Interviewer: The target is a Fic family protein from Bacteroidales: MLKLFEPSFGSEYLCESIIILAIKDARKRGRLTSETAEALHIVAKRQVVASGDLKSVFQVKSSTSVSRKVQSIIKDGLLIPEKENSRRYILSFNNPYMMPSITKMLAEGRFLPDNL

The starting minibinder is: LEASRRALKESIAFLEEVQVSKDPAEILELAKYNLKAPKKTIKDNKDLLKNIPLSKRERQLAENYKEIFKLIYRVFKQVLESYKKKVAAERAAQ

In silico complex, binder last:
């Protein structure tokens, strides 16, 4: 398979791409459910989310059900508040589910094609 | 750019240590120390892009390192903040 290394000119897509690859790797390792991986994909693209931004992923109709699913993800250490007491969340890598995968994606160095 | 490659290897080694260590105070101190490398690497690549005539490939590599180390800094900050709380909680429980 050949992937174009194309969105690196603005550089903001490079980090997003690495994070998305780490999410995919964590799912392949059995660390994430498909539902959780999709939620984290949205967070990777938007960088900061509220619980309602994840409603479409969970296939539930009530905000209480969305909040419960979001709290489960937070309990696993996958989301943290953007600021103390914030209702907006960012993706966290410092947990057993994502740290191995983000470390692996950074180590592979595919974003650095020149091996001087 | 070679310095950036070395900084990447050292950053990976730290993240691997975070995954295996059972001493939160040790990781906290390593995180405080290790935060310097991503900040320096970001600045060094920014300065290269500003002050040095670089080839098209070299510009792209410097931009990529700059952005990658912003991500690395973010990960290291998350480790630092988490372990500050963990060490404080352990001391309060004594």

Where do they meet?

Designer: Binder helices 1 and 3 cover a hydrophobic target surface that includes Leu14, Ile18, Met99, Leu106 and Phe111. Helix 3 also hydrogen bonds to the target's Leu91 to Asn94 stretch. All structures and outcomes here come from comparing computed predictions, not from measurement.

Interviewer: In the binder, arginine 57 to lysine and tyrosine 83 to asparagine: good idea or bad?

Designer: Neither, as predicted binding holds steady. The old side chains only graze target Pro113 and Asn94, so there is probably little to lose. The starting design remains the current lead.

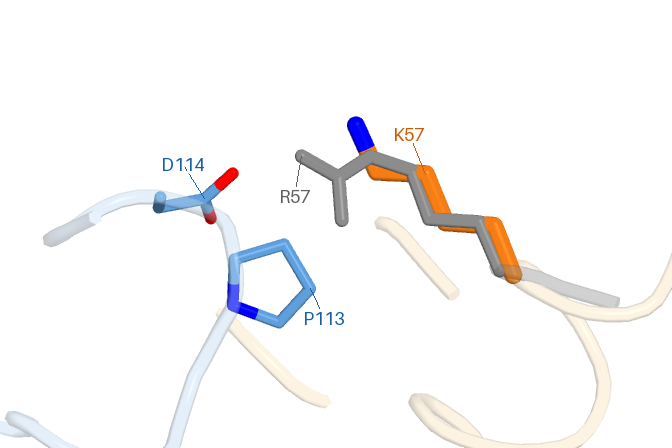
Arginine 57 to lysine near target Pro113 and Asp114, with the old side chain gray, the new orange and target residues blue. Here and below, any dashes link polar atoms that lie close in one sampled model; the text goes by what most predictions agree on, which may be fewer bonds.

Interviewer: Your verdict on leucine 8 to phenylalanine, leucine 15 to arginine, asparagine 64 to aspartate and tyrosine 83 to serine?

Designer: Far looser in the prediction, with no reliable placement. Leu15 lay against target Met99 and Thr103, and Asn64 bonded to the backbone of target Phe111. Burying charges there may be costly, but no single substitution can be blamed.

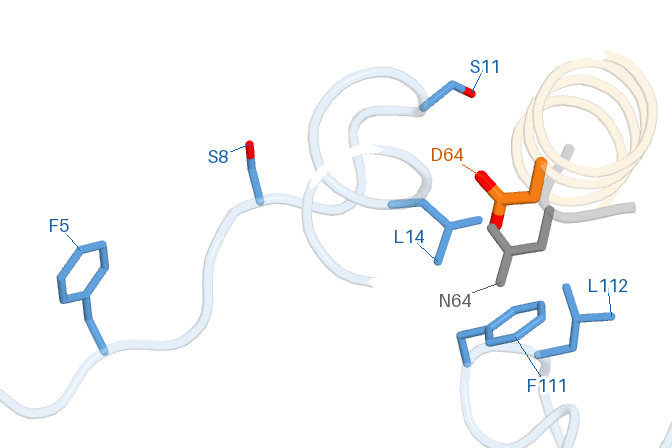
Asparagine 64 to aspartate near target Ser11, Leu14 and Phe111.

Interviewer: How do glutamine 19 to lysine and glutamate 63 to asparagine affect complex formation?

Designer: It is predicted to be disfavoured. Lys19 still touches target Met99 but loses glutamine's contact with Pro100 and hydrogen bond to Thr103. That probably matters more than position 63, which only brushed the target.

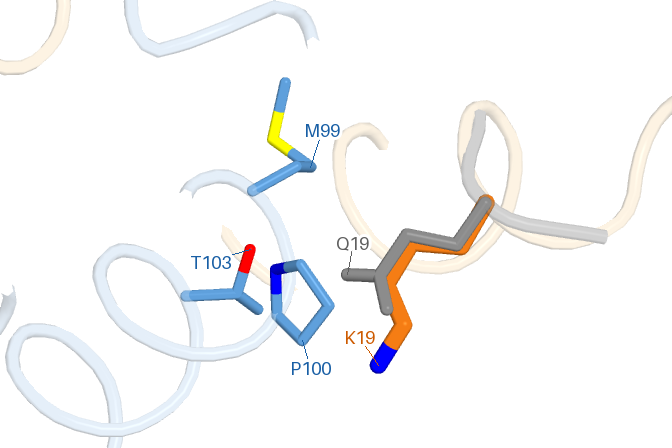
Glutamine 19 to lysine near target Met99, Pro100 and Thr103.

Interviewer: Is it a good idea to combine glutamate 16 to aspartate, glutamate 63 to lysine, glutamate 67 to glutamine and glutamine 78 to arginine?

Designer: A bad one: predicted binding drops sharply, and the docking is uncertain. Gln78 bonded to the target backbone at Leu91 and Phe93, where arginine may fit poorly, though the overall shift toward positive charge could also matter.

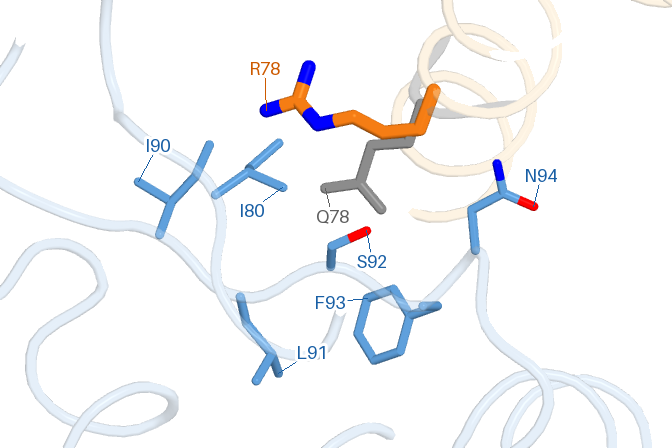
Glutamine 78 to arginine near target Leu91, Ser92 and Phe93.

Interviewer: Leucine 15 to phenylalanine with leucine 61 to alanine: tighter, looser or the same?

Designer: Tighter, as modelled, and this candidate becomes the current lead. Phe15 keeps target Met99 and Thr103 and reaches Leu106, plausibly filling that hydrophobic patch better. The smaller Ala61 trades target Leu112 for Pro113, while binder Arg5 gains a hydrogen bond to the backbone of target Leu116. Either substitution could be responsible.

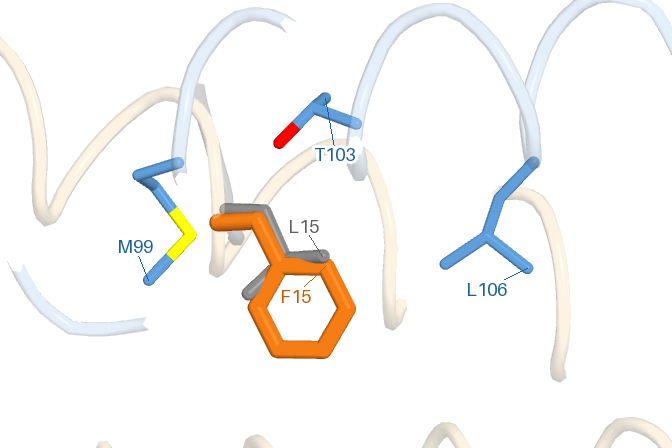
Leucine 15 to phenylalanine near target Met99, Thr103 and Leu106.

Interviewer: What do you predict for phenylalanine 15 to tyrosine, glutamine 60 to tyrosine and isoleucine 68 to tyrosine?

Designer: Complex formation is predicted to be strongly disfavoured. Tyr15 loses target Met99 and Leu106, perhaps because its hydroxyl suits them poorly, and Tyr60 loses a hydrogen bond to target Ser11. Tyr68 finds new contacts, including the backbone of target Met105, but leaves Phe111 and may crowd the interface.

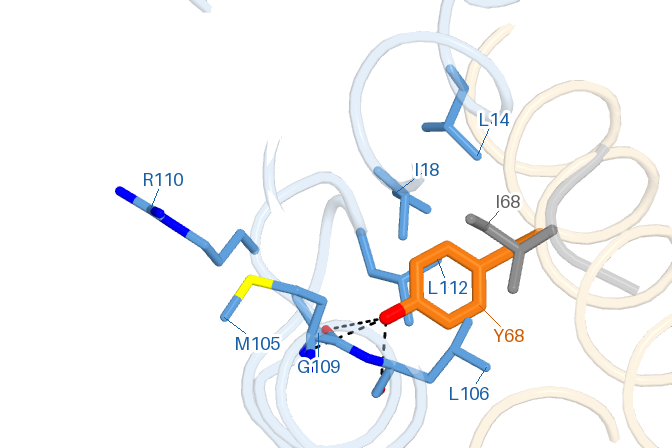
Isoleucine 68 to tyrosine near target Leu14, Ile18, Met105 and Leu106.

Interviewer: Good or bad: isoleucine 12 to methionine, arginine 57 to lysine and glutamine 78 to methionine?

Designer: Bad; computed binding drops. Met12 keeps the same neighbours, and Lys57 rests on target Pro113. Met78 cannot make glutamine's hydrogen bonds to the target backbone at Leu91 and Phe93, which seems the likeliest cost.

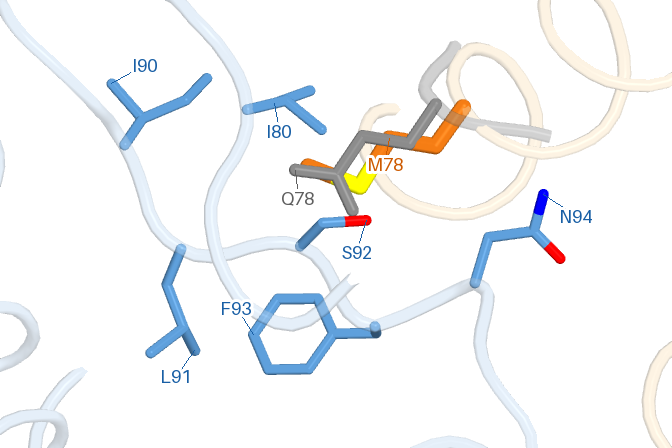
Glutamine 78 to methionine near target Leu91, Ser92 and Phe93.

Interviewer: Your call on phenylalanine 15 to leucine, alanine 61 to leucine and glutamate 63 to lysine?

Designer: Looser, by prediction. Leu15 no longer reaches target Leu106, Leu61 returns to target Leu112, and binder Arg5 loses its hydrogen bond. Position 63 stays peripheral, so undoing the earlier pair probably explains it.

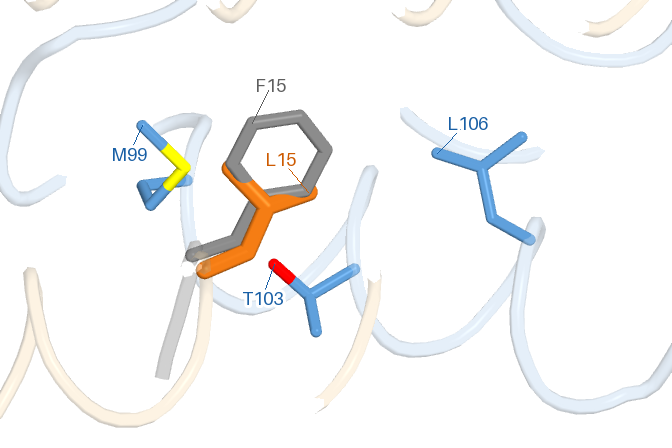
Phenylalanine 15 to leucine near target Met99, Thr103 and Leu106.

Interviewer: What happens to the complex with asparagine 64 to histidine and leucine 71 to valine?

Designer: It is expected to form less readily. His64 keeps the bond to target Phe111 but loses one to Ser11. The shorter Val71 exchanges target Ile19 and Phe93 for Ile102 and Leu106, and its branching generally suits helices less well. Either could hurt.

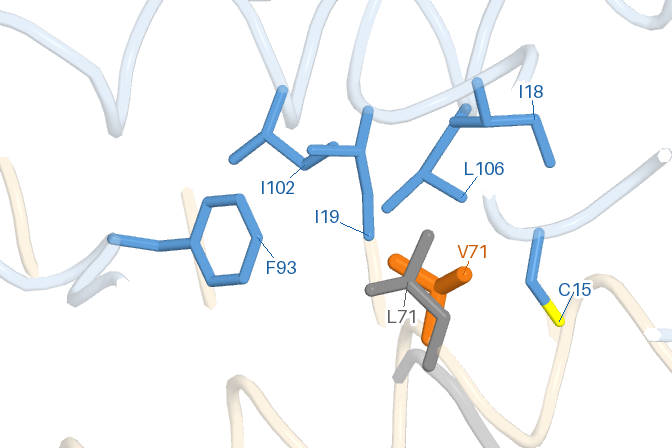
Leucine 71 to valine near target Cys15, Ile18, Ile19 and Phe93.

Interviewer: Leucine 35 to lysine, isoleucine 52 to alanine, arginine 57 to lysine and tyrosine 83 to asparagine: a good idea?

Designer: Yes, predicted affinity rises, and all four enter the current lead. None makes firm target contact before or after. Binder Ile68 regains target Ile18, but the contacts don't really explain the gain.

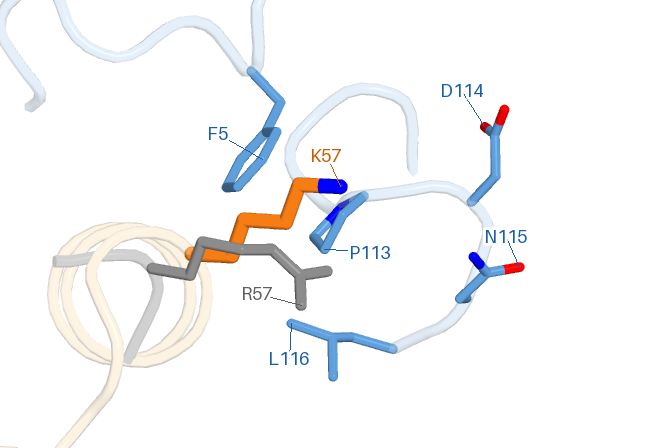
Arginine 57 to lysine near target Phe5, Pro113 and Leu116.

Interviewer: Tighter or looser with asparagine 64 to aspartate, isoleucine 72 to valine and arginine 74 to tryptophan?

Designer: Looser in the model. Asp64 loses the hydrogen bonds to target Ser11 and Phe111, while Val72 still meets target Leu106. Trp74 spreads over target Leu4, Phe5, Ile90, Leu91 and Phe93, replacing arginine's bond to the Leu91 backbone. Extra contact evidently doesn't guarantee a better candidate.

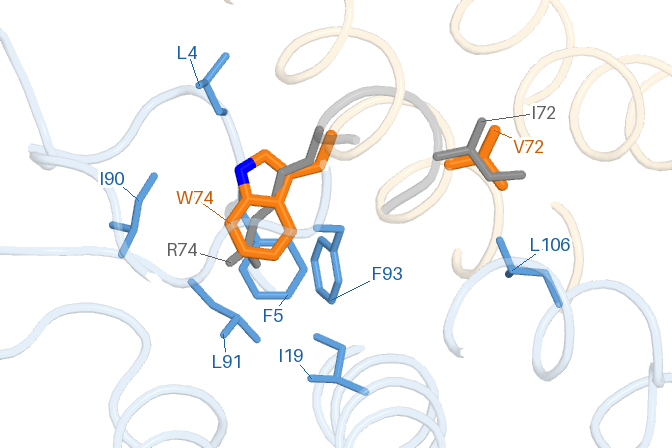
Arginine 74 to tryptophan and isoleucine 72 to valine near target Phe5, Leu91 and Leu106.

Interviewer: Predict the effect of glutamate 16 to leucine, glutamate 67 to tyrosine, leucine 71 to proline and serine 82 to asparagine.

Designer: The complex is predicted to be heavily disfavoured, with no trustworthy arrangement. Leu71 sat among target Cys15, Ile18, Ile19 and Phe93, and proline there probably disrupts helix 3. Replacing Ser82, which bonded to target Asn94, may contribute.

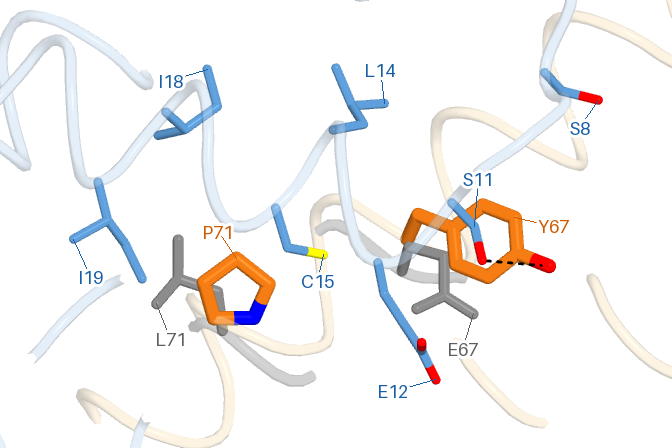
Leucine 71 to proline and glutamate 67 to tyrosine near target Ser11, Cys15 and Ile18.

Interviewer: Good idea or bad: arginine 5 to lysine, proline 53 to lysine, glutamate 63 to lysine and asparagine 64 to aspartate?

Designer: Bad; expected binding falls. Lys5 loses the bond to target Leu116. Asp64 keeps target Ser11 but cannot donate a hydrogen bond to the Phe111 backbone, and its charge may sit poorly beside Leu14. The other two hardly engage the target.

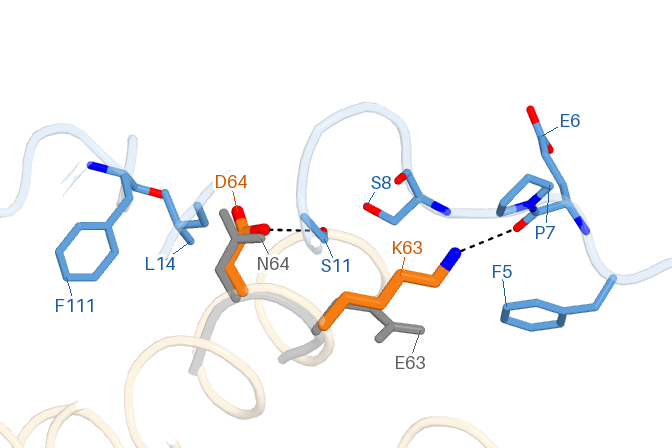
Asparagine 64 to aspartate and glutamate 63 to lysine near target Ser11, Leu14 and Phe111.

Interviewer: Your verdict on phenylalanine 15 to leucine, lysine 57 to arginine and alanine 61 to leucine?

Designer: Looser, as computed. Arg57 gains a salt bridge with target Asp114 and Leu61 rests against target Leu112 and Pro113. However, Leu15 gives up target Leu106, and binder Gln60 loses its bond to target Ser11. The salt bridge apparently cannot offset restoring both leucines.

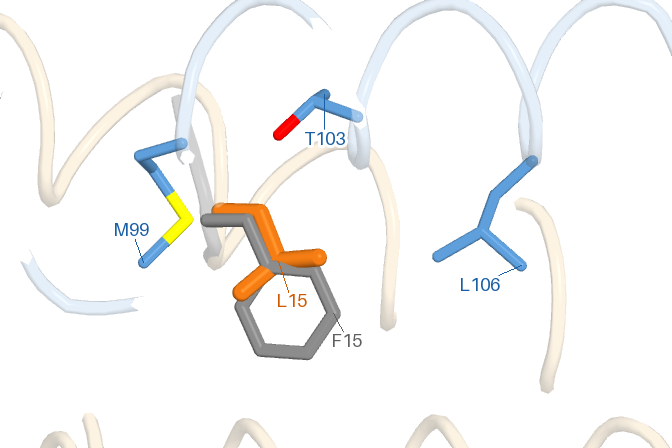
Phenylalanine 15 to leucine beside target Met99, Thr103 and Leu106.

Interviewer: How does the complex fare with lysine 46 to glutamate, alanine 61 to leucine, tyrosine 73 to glutamate and lysine 77 to arginine?

Designer: Its formation is predicted to be disfavoured. Only Leu61 touches the target, pressing on Leu112 and Pro113, which alanine merely skimmed, and binder Arg5 loses its hydrogen bond. This suggests that position 61 is better small, although the others could act indirectly.

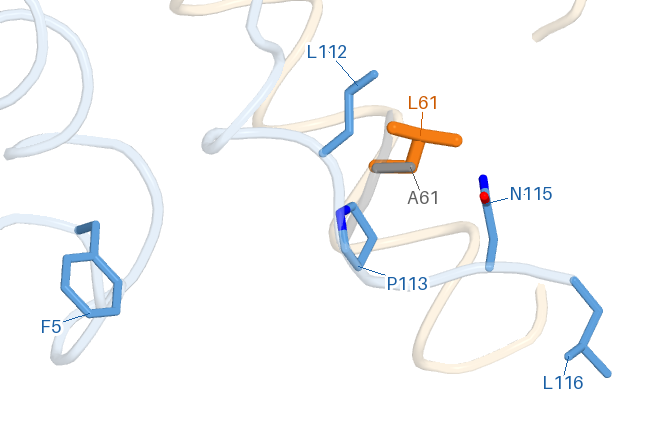
Alanine 61 to leucine near target Leu112, Pro113 and Leu116.

Interviewer: Arginine 5 to lysine, tyrosine 65 to lysine and glutamine 78 to glutamate: good or bad?

Designer: Good; modelled affinity rises, making this the current lead. Glu78 gives up target Leu91 but bonds to Ser92 and the backbones of Phe93 and Asn94. A carboxylate readily accepts hydrogen bonds from hydroxyls and backbone amides, so it may drive the gain, though it isn't isolated. Meanwhile, Lys5 releases target Leu116, Lys65 only grazes target Leu112, Asn64 loses its bond to target Phe111, and Phe15 and Ile68 leave target Leu106.

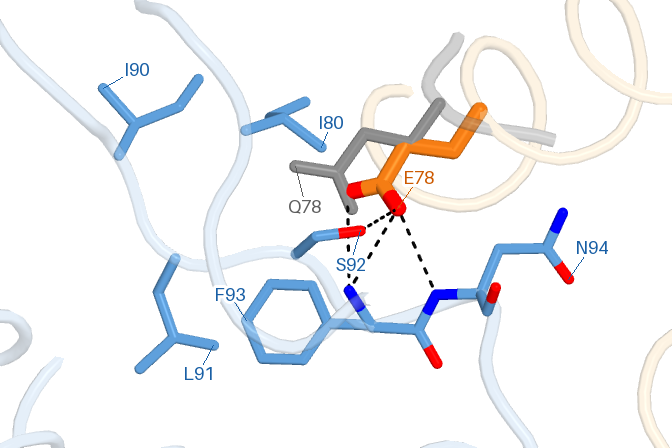
Glutamine 78 to glutamate near target Ser92, Phe93 and Asn94.

Interviewer: Tighter, looser or the same for leucine 1 to isoleucine, lysine 65 to tryptophan and valine 79 to histidine?

Designer: Much looser, by prediction. Ile1 is clear of the target, Trp65 lies on target Leu112, and His79 adds target Met99 to valine's contact with Asn94. A larger, polar residue may fit badly at 79, but the contacts don't explain so large a drop.

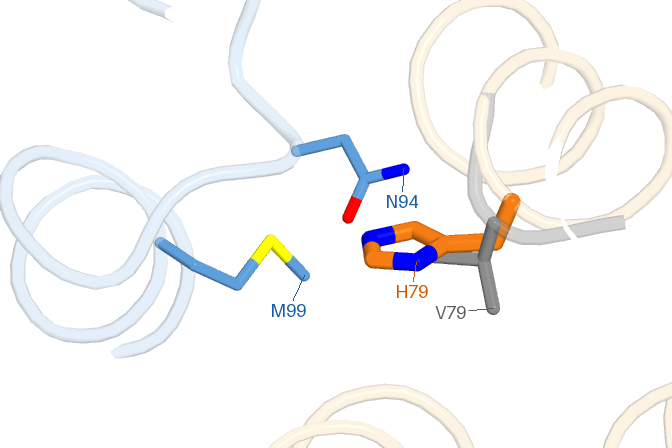
Valine 79 to histidine near target Asn94 and Met99.

Interviewer: What do you expect from leucine 1 to methionine, lysine 65 to tyrosine, arginine 74 to isoleucine and lysine 77 to arginine?

Designer: Complex formation is predicted to be about the same, so the current lead stays. Tyr65 settles against target Phe111 and Leu112, while Ile74 loses the bond to target Leu91, and these effects may cancel. Met1 and Arg77 make no lasting contact.

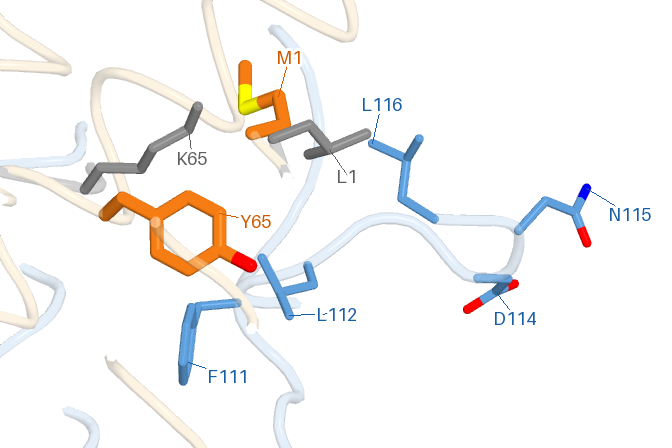
Lysine 65 to tyrosine and leucine 1 to methionine near target Phe111, Leu112 and Asp114.

Interviewer: Which candidate is best overall?

Designer: The one carrying Lys5, Phe15, Lys35, Ala52, Lys57, Ala61, Lys65, Glu78 and Asn83. It has a confidently modelled interface and is predicted to bind far better than the start: LEASKRALKESIAFFEEVQVSKDPAEILELAKYNKKAPKKTIKDNKDLLKNAPLSKKERQAAENKKEIFKLIYRVFKEVLESNKKKVAAERAAQ

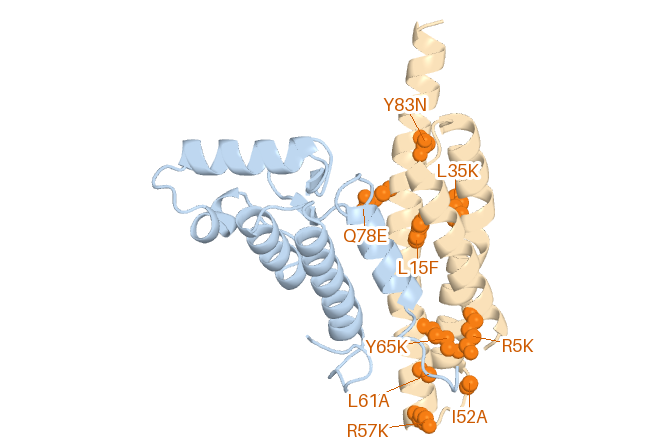
The final complex, with the target pale blue, the binder pale orange and side chains that differ from the start as orange spheres.

Interviewer: So what does this target want from a binder?

Designer: The predictions favour a hydrophobic centre with polar edges. On helix 1, Leu8, Ile12 and Phe15 cover the target from Met99 to Leu112. On helix 3, aliphatic Ile68, Leu71, Ile72 and Val75 meet target Leu14, Ile18, Ile19, Phe93 and Leu106.

Around these, they favour neutral amides: Gln19 for target Thr103, and Gln60 and Asn64 for target Ser11. Position 61 appears best small, and position 78 suits a hydrogen bond acceptor, with glutamate facing target Ser92 to Asn94 in the best candidate.

Because substitutions came in groups, the warnings are inferences. The predictions argue against arginine or tyrosine at 15, lysine at 19, aspartate at 64, bulky rings at 68 or 79, valine or proline at 71, and methionine or arginine at 78.